# Side chains along a paired strand: a minibinder for a TonB C-terminal domain

The target was a TonB C-terminal domain-containing protein from Bacteroidota: MIVTILIFGKNLSLAQEKEIDRRYKGKEIEFRRFLAQNLKYPVLSQVNGSVGYSISSITITPQGEILDISIINPIDNSIDEDIKRVIKMTGNNWNVSDSLSTNQTFYIQIAYTIAMRGKVSNEINSPVKNGYNFIEPIILTAKTGDKNSLPVSNEYLRMKCDEFFKNENYEEALKCVNELIKRNPFDKKLYQLRISINKRLERKDVLKMQNFIPGVTLDELIN

The starting design was an 83-residue minibinder: MSKDDVTAEVEIDDDGNLWIEADADNGDYMAVVIDTDGNITLKSINKDASAIDLDDLGLDPDDEVDDDAIESVEDFLIDELAR

Predicted starting complex, target first:
């Protein structure tokens, strides 16, 4: 294992260059470090037990300019605004080179978790790689001494969602599945469940209501 | 990785928040941030900090942070990044 990793790691460094390493001054690790050093877990979000697996995107021109910043999997307004603030702060850190000819989009993953005295959130997901430029995740963990700030478990949310759905309480089922999607945006079954709930609510354009996650929901809509 | 390849720092930012940070030569990073209200946030790159029990290091949201606790956090972060 260790010898294999070292051999492939050297070969990858010499033969394959990540697009983020071409575009960002200091490569992926400095991009992630910049984000980690500037991201905040807003106090209101901590008090309200707001958690999730944020996915955002940044699009960079060949001239090193930020063309677009988007929140793909939102958590709450305070968290999402802080993410956009920090991504904008990267503005002078993008490489400019005559060899760069295309716009590139990078997907930024930030896990927001809350723990009390050693309890652990296990919502770290592996993204599906279909040619998309995913940045390895950053983890923010707020520690709380107040059990009322601790969010309910995914298991509890799944149980309540099923109960509400069975009892035809579709608005409450929707709240549960939306929370589950915040915490696990890569689980295709959650999006299928949300579509089913919204159809029971007789809503139009239910496919347009999905988060368009690269390698998950976005590819299904295109195909 | 040797513990000599990890540097720990303590800083107070412009908002008055206490940052206890560790940087490894390979670019790994961990931080404990304590705001002016005593709220504690852990940040990590390449390491899973969510399993850390700060009670063992004297960091409790209900307690003031003293110099012994800061030193214990620095030592822990160095050890964690060197692992």
């Amino acid at each position: 294992m260790i010898v294999t990793i070292l051999i492939f790691g050297k070969n990858l460094s010499l033969a394959q260059e990540k697009e983020i390493d071409r575009r960002y001054k200091g490569k992926e690790i400095e991009f992630r470090r910049f984000l980690a050093q500037n991201l905040k877990y807003p106090v209101l979000s901590q008090v309200n037990g707001s958690v999730g697996y944020s996915i955002s995107s940044i699009t960079i021109t060949p001239q090193g300019e930020i063309l677009d910043i988007s929140i793909i999997n939102p958590i709450d307004n305070s968290i999402d605004e802080d993410i956009k603030r920090v991504i904008k702060m990267t503005g002078n850190n993008w490489n400019v080179s005559d060899s760069l000819s295309t716009n590139q989009t990078f997907y930024i993953q930030i896990a927001y978790t809350i723990a009390m005295r050693g309890k652990v959130s296990n919502e770290i997901n592996s993204p599906v790689k279909n040619g998309y430029n995913f940045i390895e995740p950053i983890i923010l963990t707020a520690k709380t001494g107040d059990k009322n700030s601790l969010p309910v478990s995914n298991e509890y949310l799944r149980m309540k969602c099923d109960e509400f759905f069975k009892n035809e309480n579709y608005e409450e089922a929707l709240k549960c599945v939306n929370e589950l999607i915040k915490r696990n945006p890569f689980d295709k079954k959650l999006y299928q469940l949300r579509i089913s709930i919204n159809k029971r609510l007789e809503r139009k354009d239910v496919l347009k209501m999905q988060n368009f996650i690269p390698g998950v929901t976005l590819d299904e809509l295109i195909n | 990785m040797s513990k000599d390849d990890v540097t720990a720092e303590v800083e107070i930012d412009d908002d008055g928040n206490l940052w206890i940070e560790a940087d490894a030569d390979n670019g790994d990073y961990m931080a404990v941030v304590i705001d002016t209200d005593g709220n504690i946030t852990l940040k990590s790159i390449n390491k899973d900090a969510s399993a850390i029990d700060l009670d063992d290091l004297g960091l409790d949201p209900d307690d003031e942070v003293d110099d012994d606790a800061i030193e214990s956090v620095e030592d822990f972060l160095i050890d964690e990044l060197a692992r």

The binder's fourth strand, residues 40 to 44, paired backbone to backbone with the target strand running from I139 to K143. Beside this shared sheet, binder D23, Y29 and I45 met a target helix carrying R32, R33, A36 and Q37, while binder residues 52 to 55 reached toward target R117, G118 and K143. Every structure and change in binding described here was computed, not measured.

## Candidate 1: E21N

Against the starting design, E21N was predicted to leave binding about the same. E21, on the binder's second strand, had only grazed target Q37, and asparagine made no consistent contact, so there was probably little to lose. The starting sequence remained the working design.

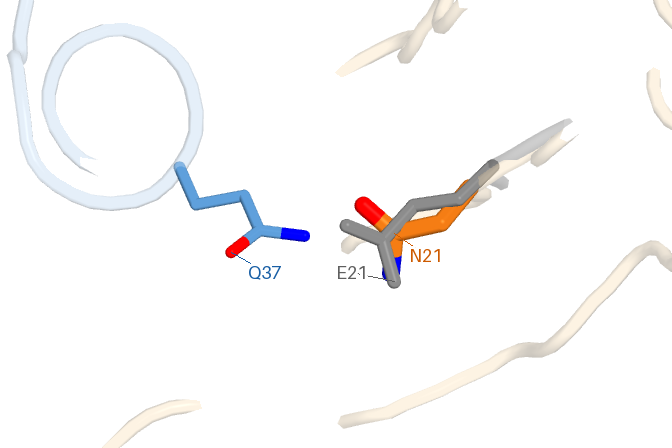
E21N beside target Q37, with the old side chain in gray, the new one in orange and target residues in blue. In every panel, a dashed line is a polar contact in that particular model; the text follows the consensus of the predictions, so the two can differ.

## Candidate 2: E21I/S50D

The E21I/S50D pair was roughly neutral for predicted affinity and was not kept. Isoleucine at 21 also found no lasting partner. In a binder loop, S50 had brushed several target residues, including V120 and T141, whereas aspartate rested against S121. Both positions looked peripheral.

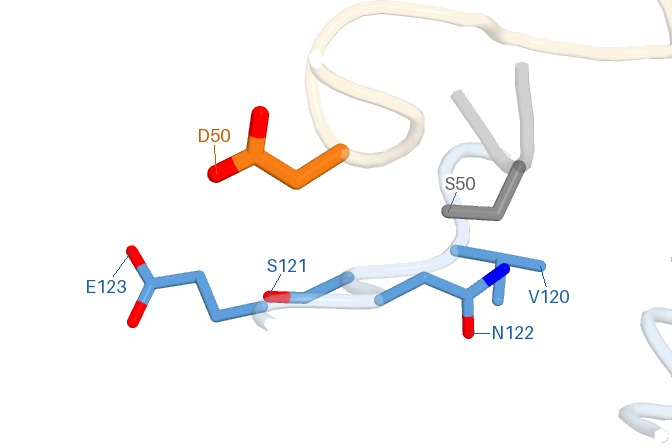
S50D near target V120, S121, N122 and E123, with the old binder laid onto the new pose.

## Candidate 3: W19Y/I40V

With W19Y/I40V, predicted affinity rose, and this became the working design. W19, on the second strand, had lain against target Q37, while the smaller tyrosine just reached K40. Valine at 40 preserved isoleucine's backbone pairing and side-chain contact with target K143. Binder K43 gained a hydrogen bond to the backbone of Q37, perhaps because removing the tryptophan made room, but neither substitution was tested alone.

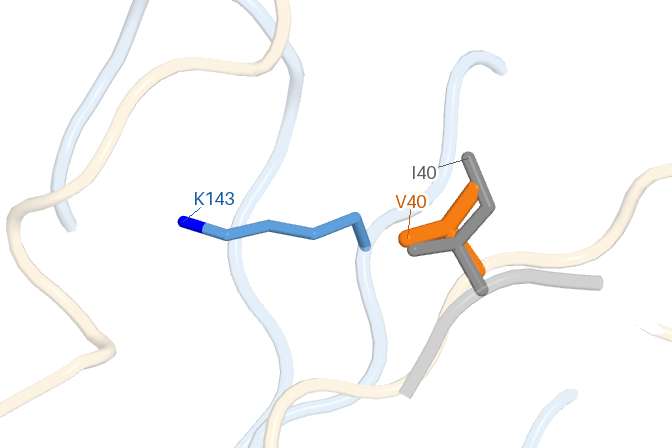
I40V beside target K143.

## Candidate 4: N39K/S50K

Given N39K/S50K, the model expected diminished binding, so both were dropped. Lysine at 39, on the fourth strand, skimmed target V43 and Q46 much as asparagine had, and lysine at 50 leaned on I139. Binder N46 lost its hydrogen bond to target R32, and the I45 backbone gained one. Extra positive charge may have suited this basic site poorly, though I could not single out either lysine.

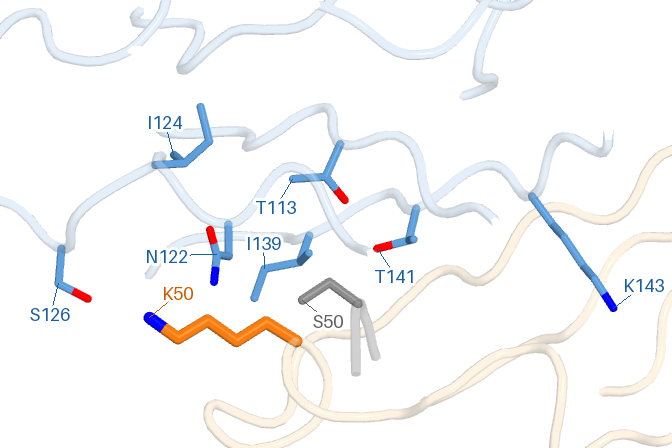
S50K among target residues including N122, I139, T141 and K143.

## Candidate 5: T41F

Once T41F was in the sequence, predicted affinity was lower, and threonine stayed. Both side chains lay against target Y41, so the contacts did not explain the loss. Threonine's β-branched shape favors a strand, and the larger ring may have fitted less comfortably in the middle of the pairing.

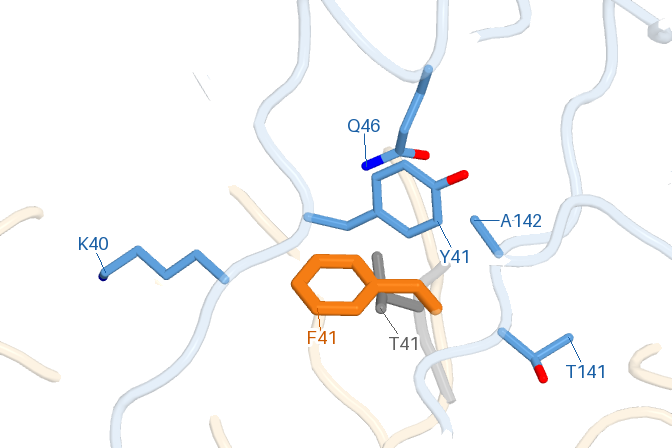
T41F near target K40, Y41, Q46, T141 and A142.

## Candidate 6: V40D

The prediction for V40D was that it weakened binding greatly, and it was discarded. Aspartate kept the backbone pairing and side-chain contact with target K143, and even added a salt bridge to it. I suspect the ion pair could not repay the loss of a hydrophobic, strand-favoring residue against the lysine's aliphatic stem.

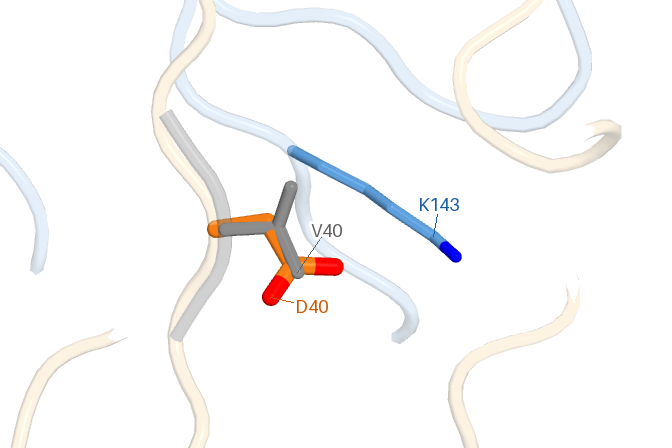
V40D beside target K143.

## Candidate 7: S44A/I45P

Against the working design, S44A/I45P was predicted to make a far poorer binder and was set aside. S44 had paired with target I139, and I45, just beyond the strand, had nestled against R32 and A36. The variant could not be placed reliably on the target. Proline lacks an amide hydrogen and restricts the backbone, making it the likelier culprit, although the pair was not separated.

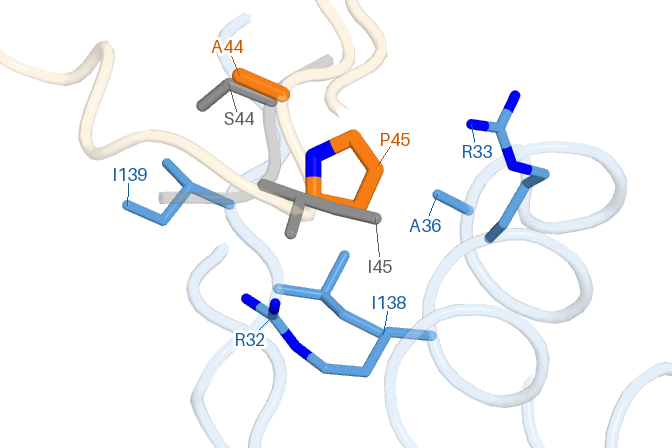
S44A/I45P with target R32, R33, A36, I138 and I139.

## Candidate 8: K43Q

The K43Q substitution reduced predicted affinity and was not retained. Binder K43 had lain along target L140 and hydrogen-bonded to the backbone of A36, Q37 and L39, where the helix ends. Glutamine held on to only L39 and L140, and a new salt bridge from binder D13 to target K40 did not make up the difference. Lysine's charged tip probably suited the exposed carbonyls at the helix end better than a shorter, neutral amide.

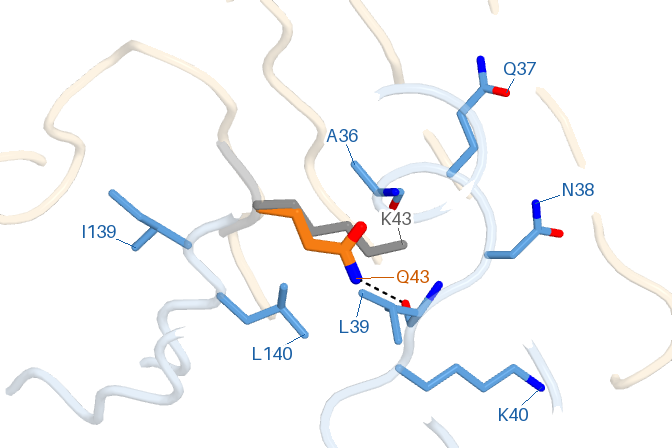
K43Q with target A36, Q37, L39 and L140.

## Candidate 9: K43G

With K43G, predicted affinity fell steeply, and lysine again stayed. No dependable binding arrangement emerged. Glycine removed both the tip that reached the helix end and the stem that covered target L140, and probably loosened the strand too, which would explain why it fared worse than glutamine.

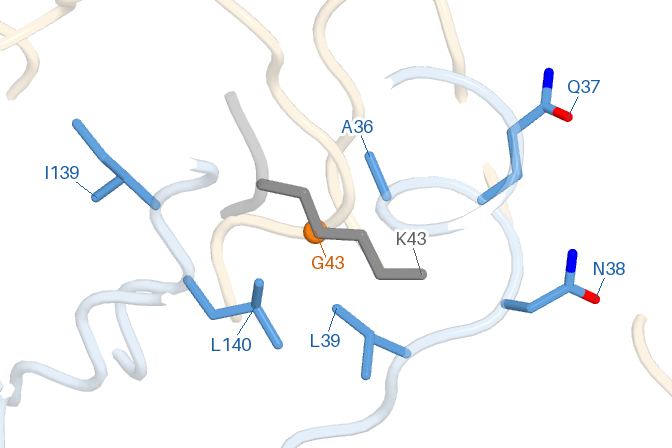
K43G laid onto the earlier design's pose, near target A36, Q37, L39 and L140.

## Candidate 10: Y29K/D53N

Given Y29K/D53N, the model expected greatly diminished binding, and neither was carried forward. Y29, on the third strand, had covered target A36 and Q37, while loop residue D53 had hydrogen-bonded to the backbone of G118. The variant's position on the target was uncertain. Losing the aromatic ring, or shifting the charge toward positive near target arginines, could each have contributed.

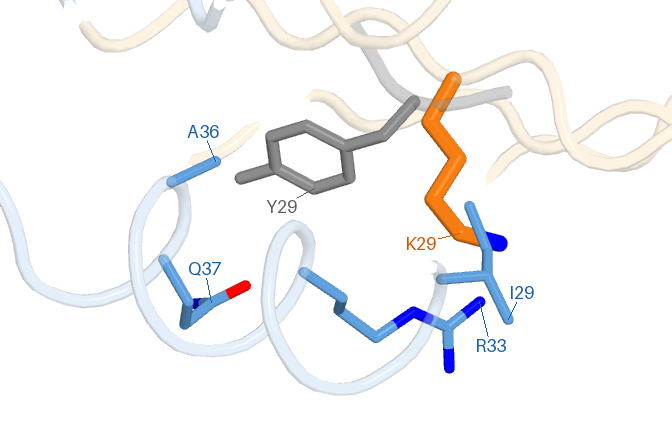
Y29K facing target I29, R33, A36 and Q37.

## Candidate 11: V40A/S44K

Once V40A/S44K was in place, computed affinity was much lower, and the working design stood. Both ends of the strand stayed paired, but alanine lost valine's side-chain contact with target K143, while lysine at 44 added one with I139. This fitted a need for hydrophobic bulk at 40, as V40D had suggested, though the added positive charge could also have been responsible.

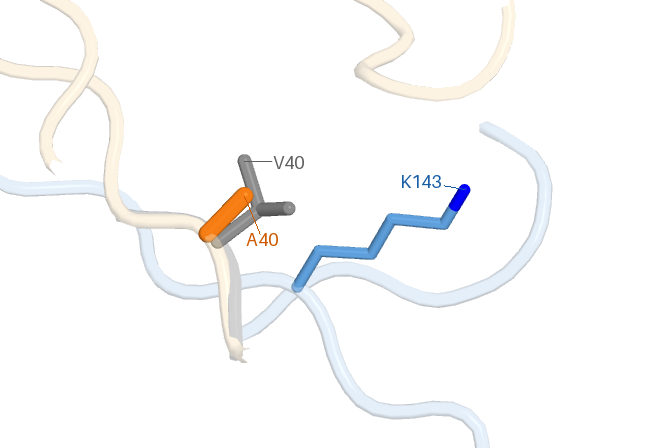
V40A beside target K143.

## Candidate 12: N39Y/I45Q

I read the prediction for N39Y/I45Q as leaving binding essentially unchanged, and the pair was not adopted. Tyrosine settled against target V43 and V47, where asparagine had made little contact. Glutamine at 45 stayed against R32 and hydrogen-bonded to it through the backbone, but gave up A36, and binder N46 lost its bond to R32. Gains and losses may have cancelled.

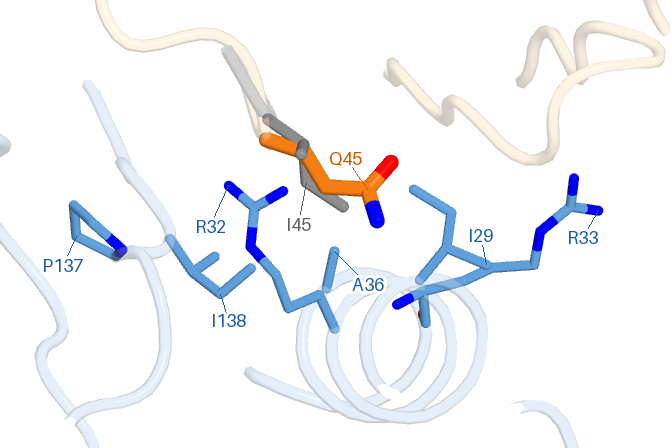
I45Q near target R32, R33, A36 and I138.

## Candidate 13: V40I/L42I

Against the working design, V40I/L42I was predicted to make a far better binder, and it took over that role. The restored I40 kept valine's contacts with target K143. I42 kept leucine's backbone pairing with T141 and added side-chain contact with K143. The backbone of binder A49 also bonded to K143, while L54 lost contact with it. The isoleucines may have steadied the strand and supported the lysine's stem, but their contributions were not separated.

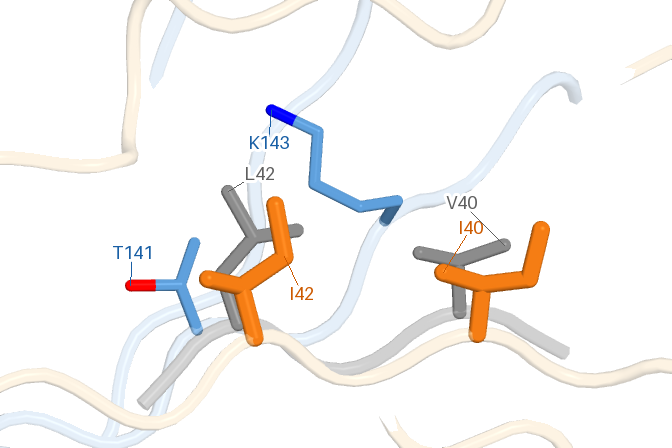
V40I/L42I with target T141 and K143.

## Candidate 14: D13S

The D13S substitution enhanced predicted affinity and joined the working design. D13, on the first strand, had been only marginally in contact with target K40, and serine had no regular partner. The changes lay elsewhere: the G27 backbone, Y29 and I45 of the binder engaged target R33. Meanwhile, close contact was lost between binder D23 and R33, I42 and K143, and I45 and A36. The benefit seemed indirect, and its cause was unclear.

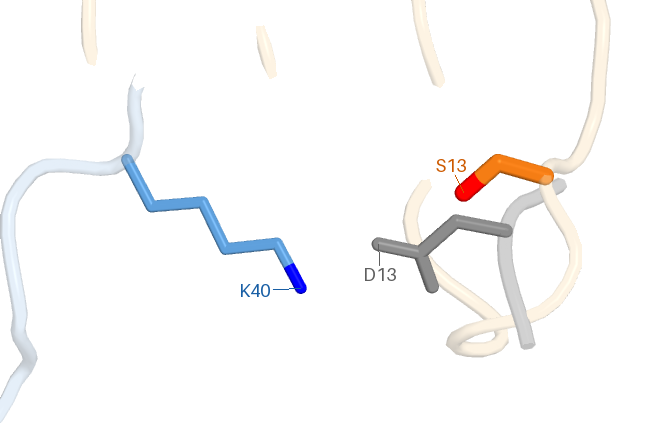
D13S near target K40.

## Candidate 15: D35N

With D35N, predicted affinity fell, so aspartate stayed. On the third strand, asparagine sat more closely against target V43 than aspartate had. Binder D23 and A24 gained contacts with target R33, and I42 with K143, but G27 lost its bond to R33, and I52 and D53 let go of V120 and K119. Removing a negative charge may have mattered, although D13S had shown that not every aspartate was needed.

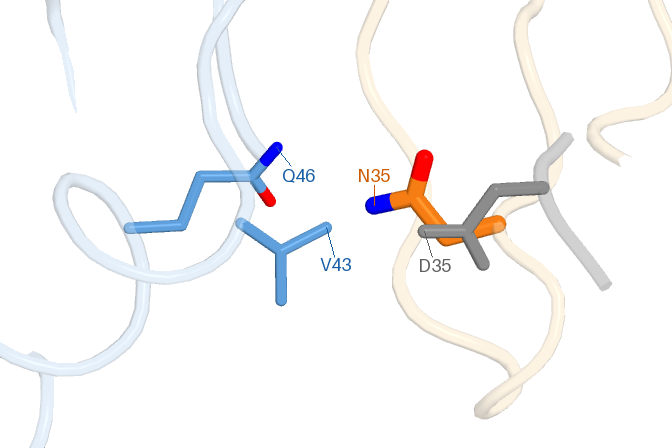
D35N near target V43 and Q46.

## The resulting design

The best design was candidate 14, which differed from the start by D13S/W19Y/L42I, with position 40 back at isoleucine. It was predicted to bind far better than the starting design, with a confidently modelled interface.

Its sequence was: MSKDDVTAEVEISDDGNLYIEADADNGDYMAVVIDTDGNITIKSINKDASAIDLDDLGLDPDDEVDDDAIESVEDFLIDELAR

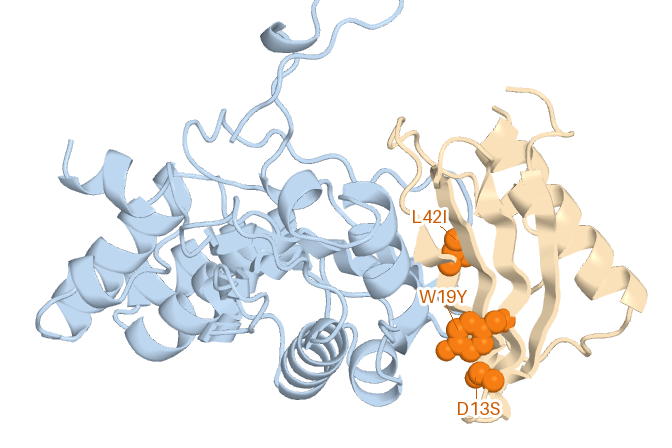
The whole final complex, with the target in pale blue, the binder in pale orange and side chains that differ from the start as orange spheres.

## What this target wants from a binder

The predictions favored a strand paired with target I139 to K143 and rich in β-branched residues: isoleucine or valine at binder position 40, threonine at 41 and, in the best design, isoleucine at 42. Position 43 was best served by lysine, spanning target L140 to reach the helix end. Y29 and I45 covered the helix, although glutamine at 45 was tolerated alongside N39Y. Binder D15, D23 and D60 formed salt bridges with target K40, R33 and K143, and the loop around L54 lay against R117 to V120.

The predictions argued against aspartate at 40, phenylalanine at 41, glutamine or glycine at 43, and asparagine at 35. Proline at 45, alanine at 40 and every newly introduced lysine also fared badly, though only in paired substitutions. An added contact, even a salt bridge, was not enough by itself to improve predicted binding.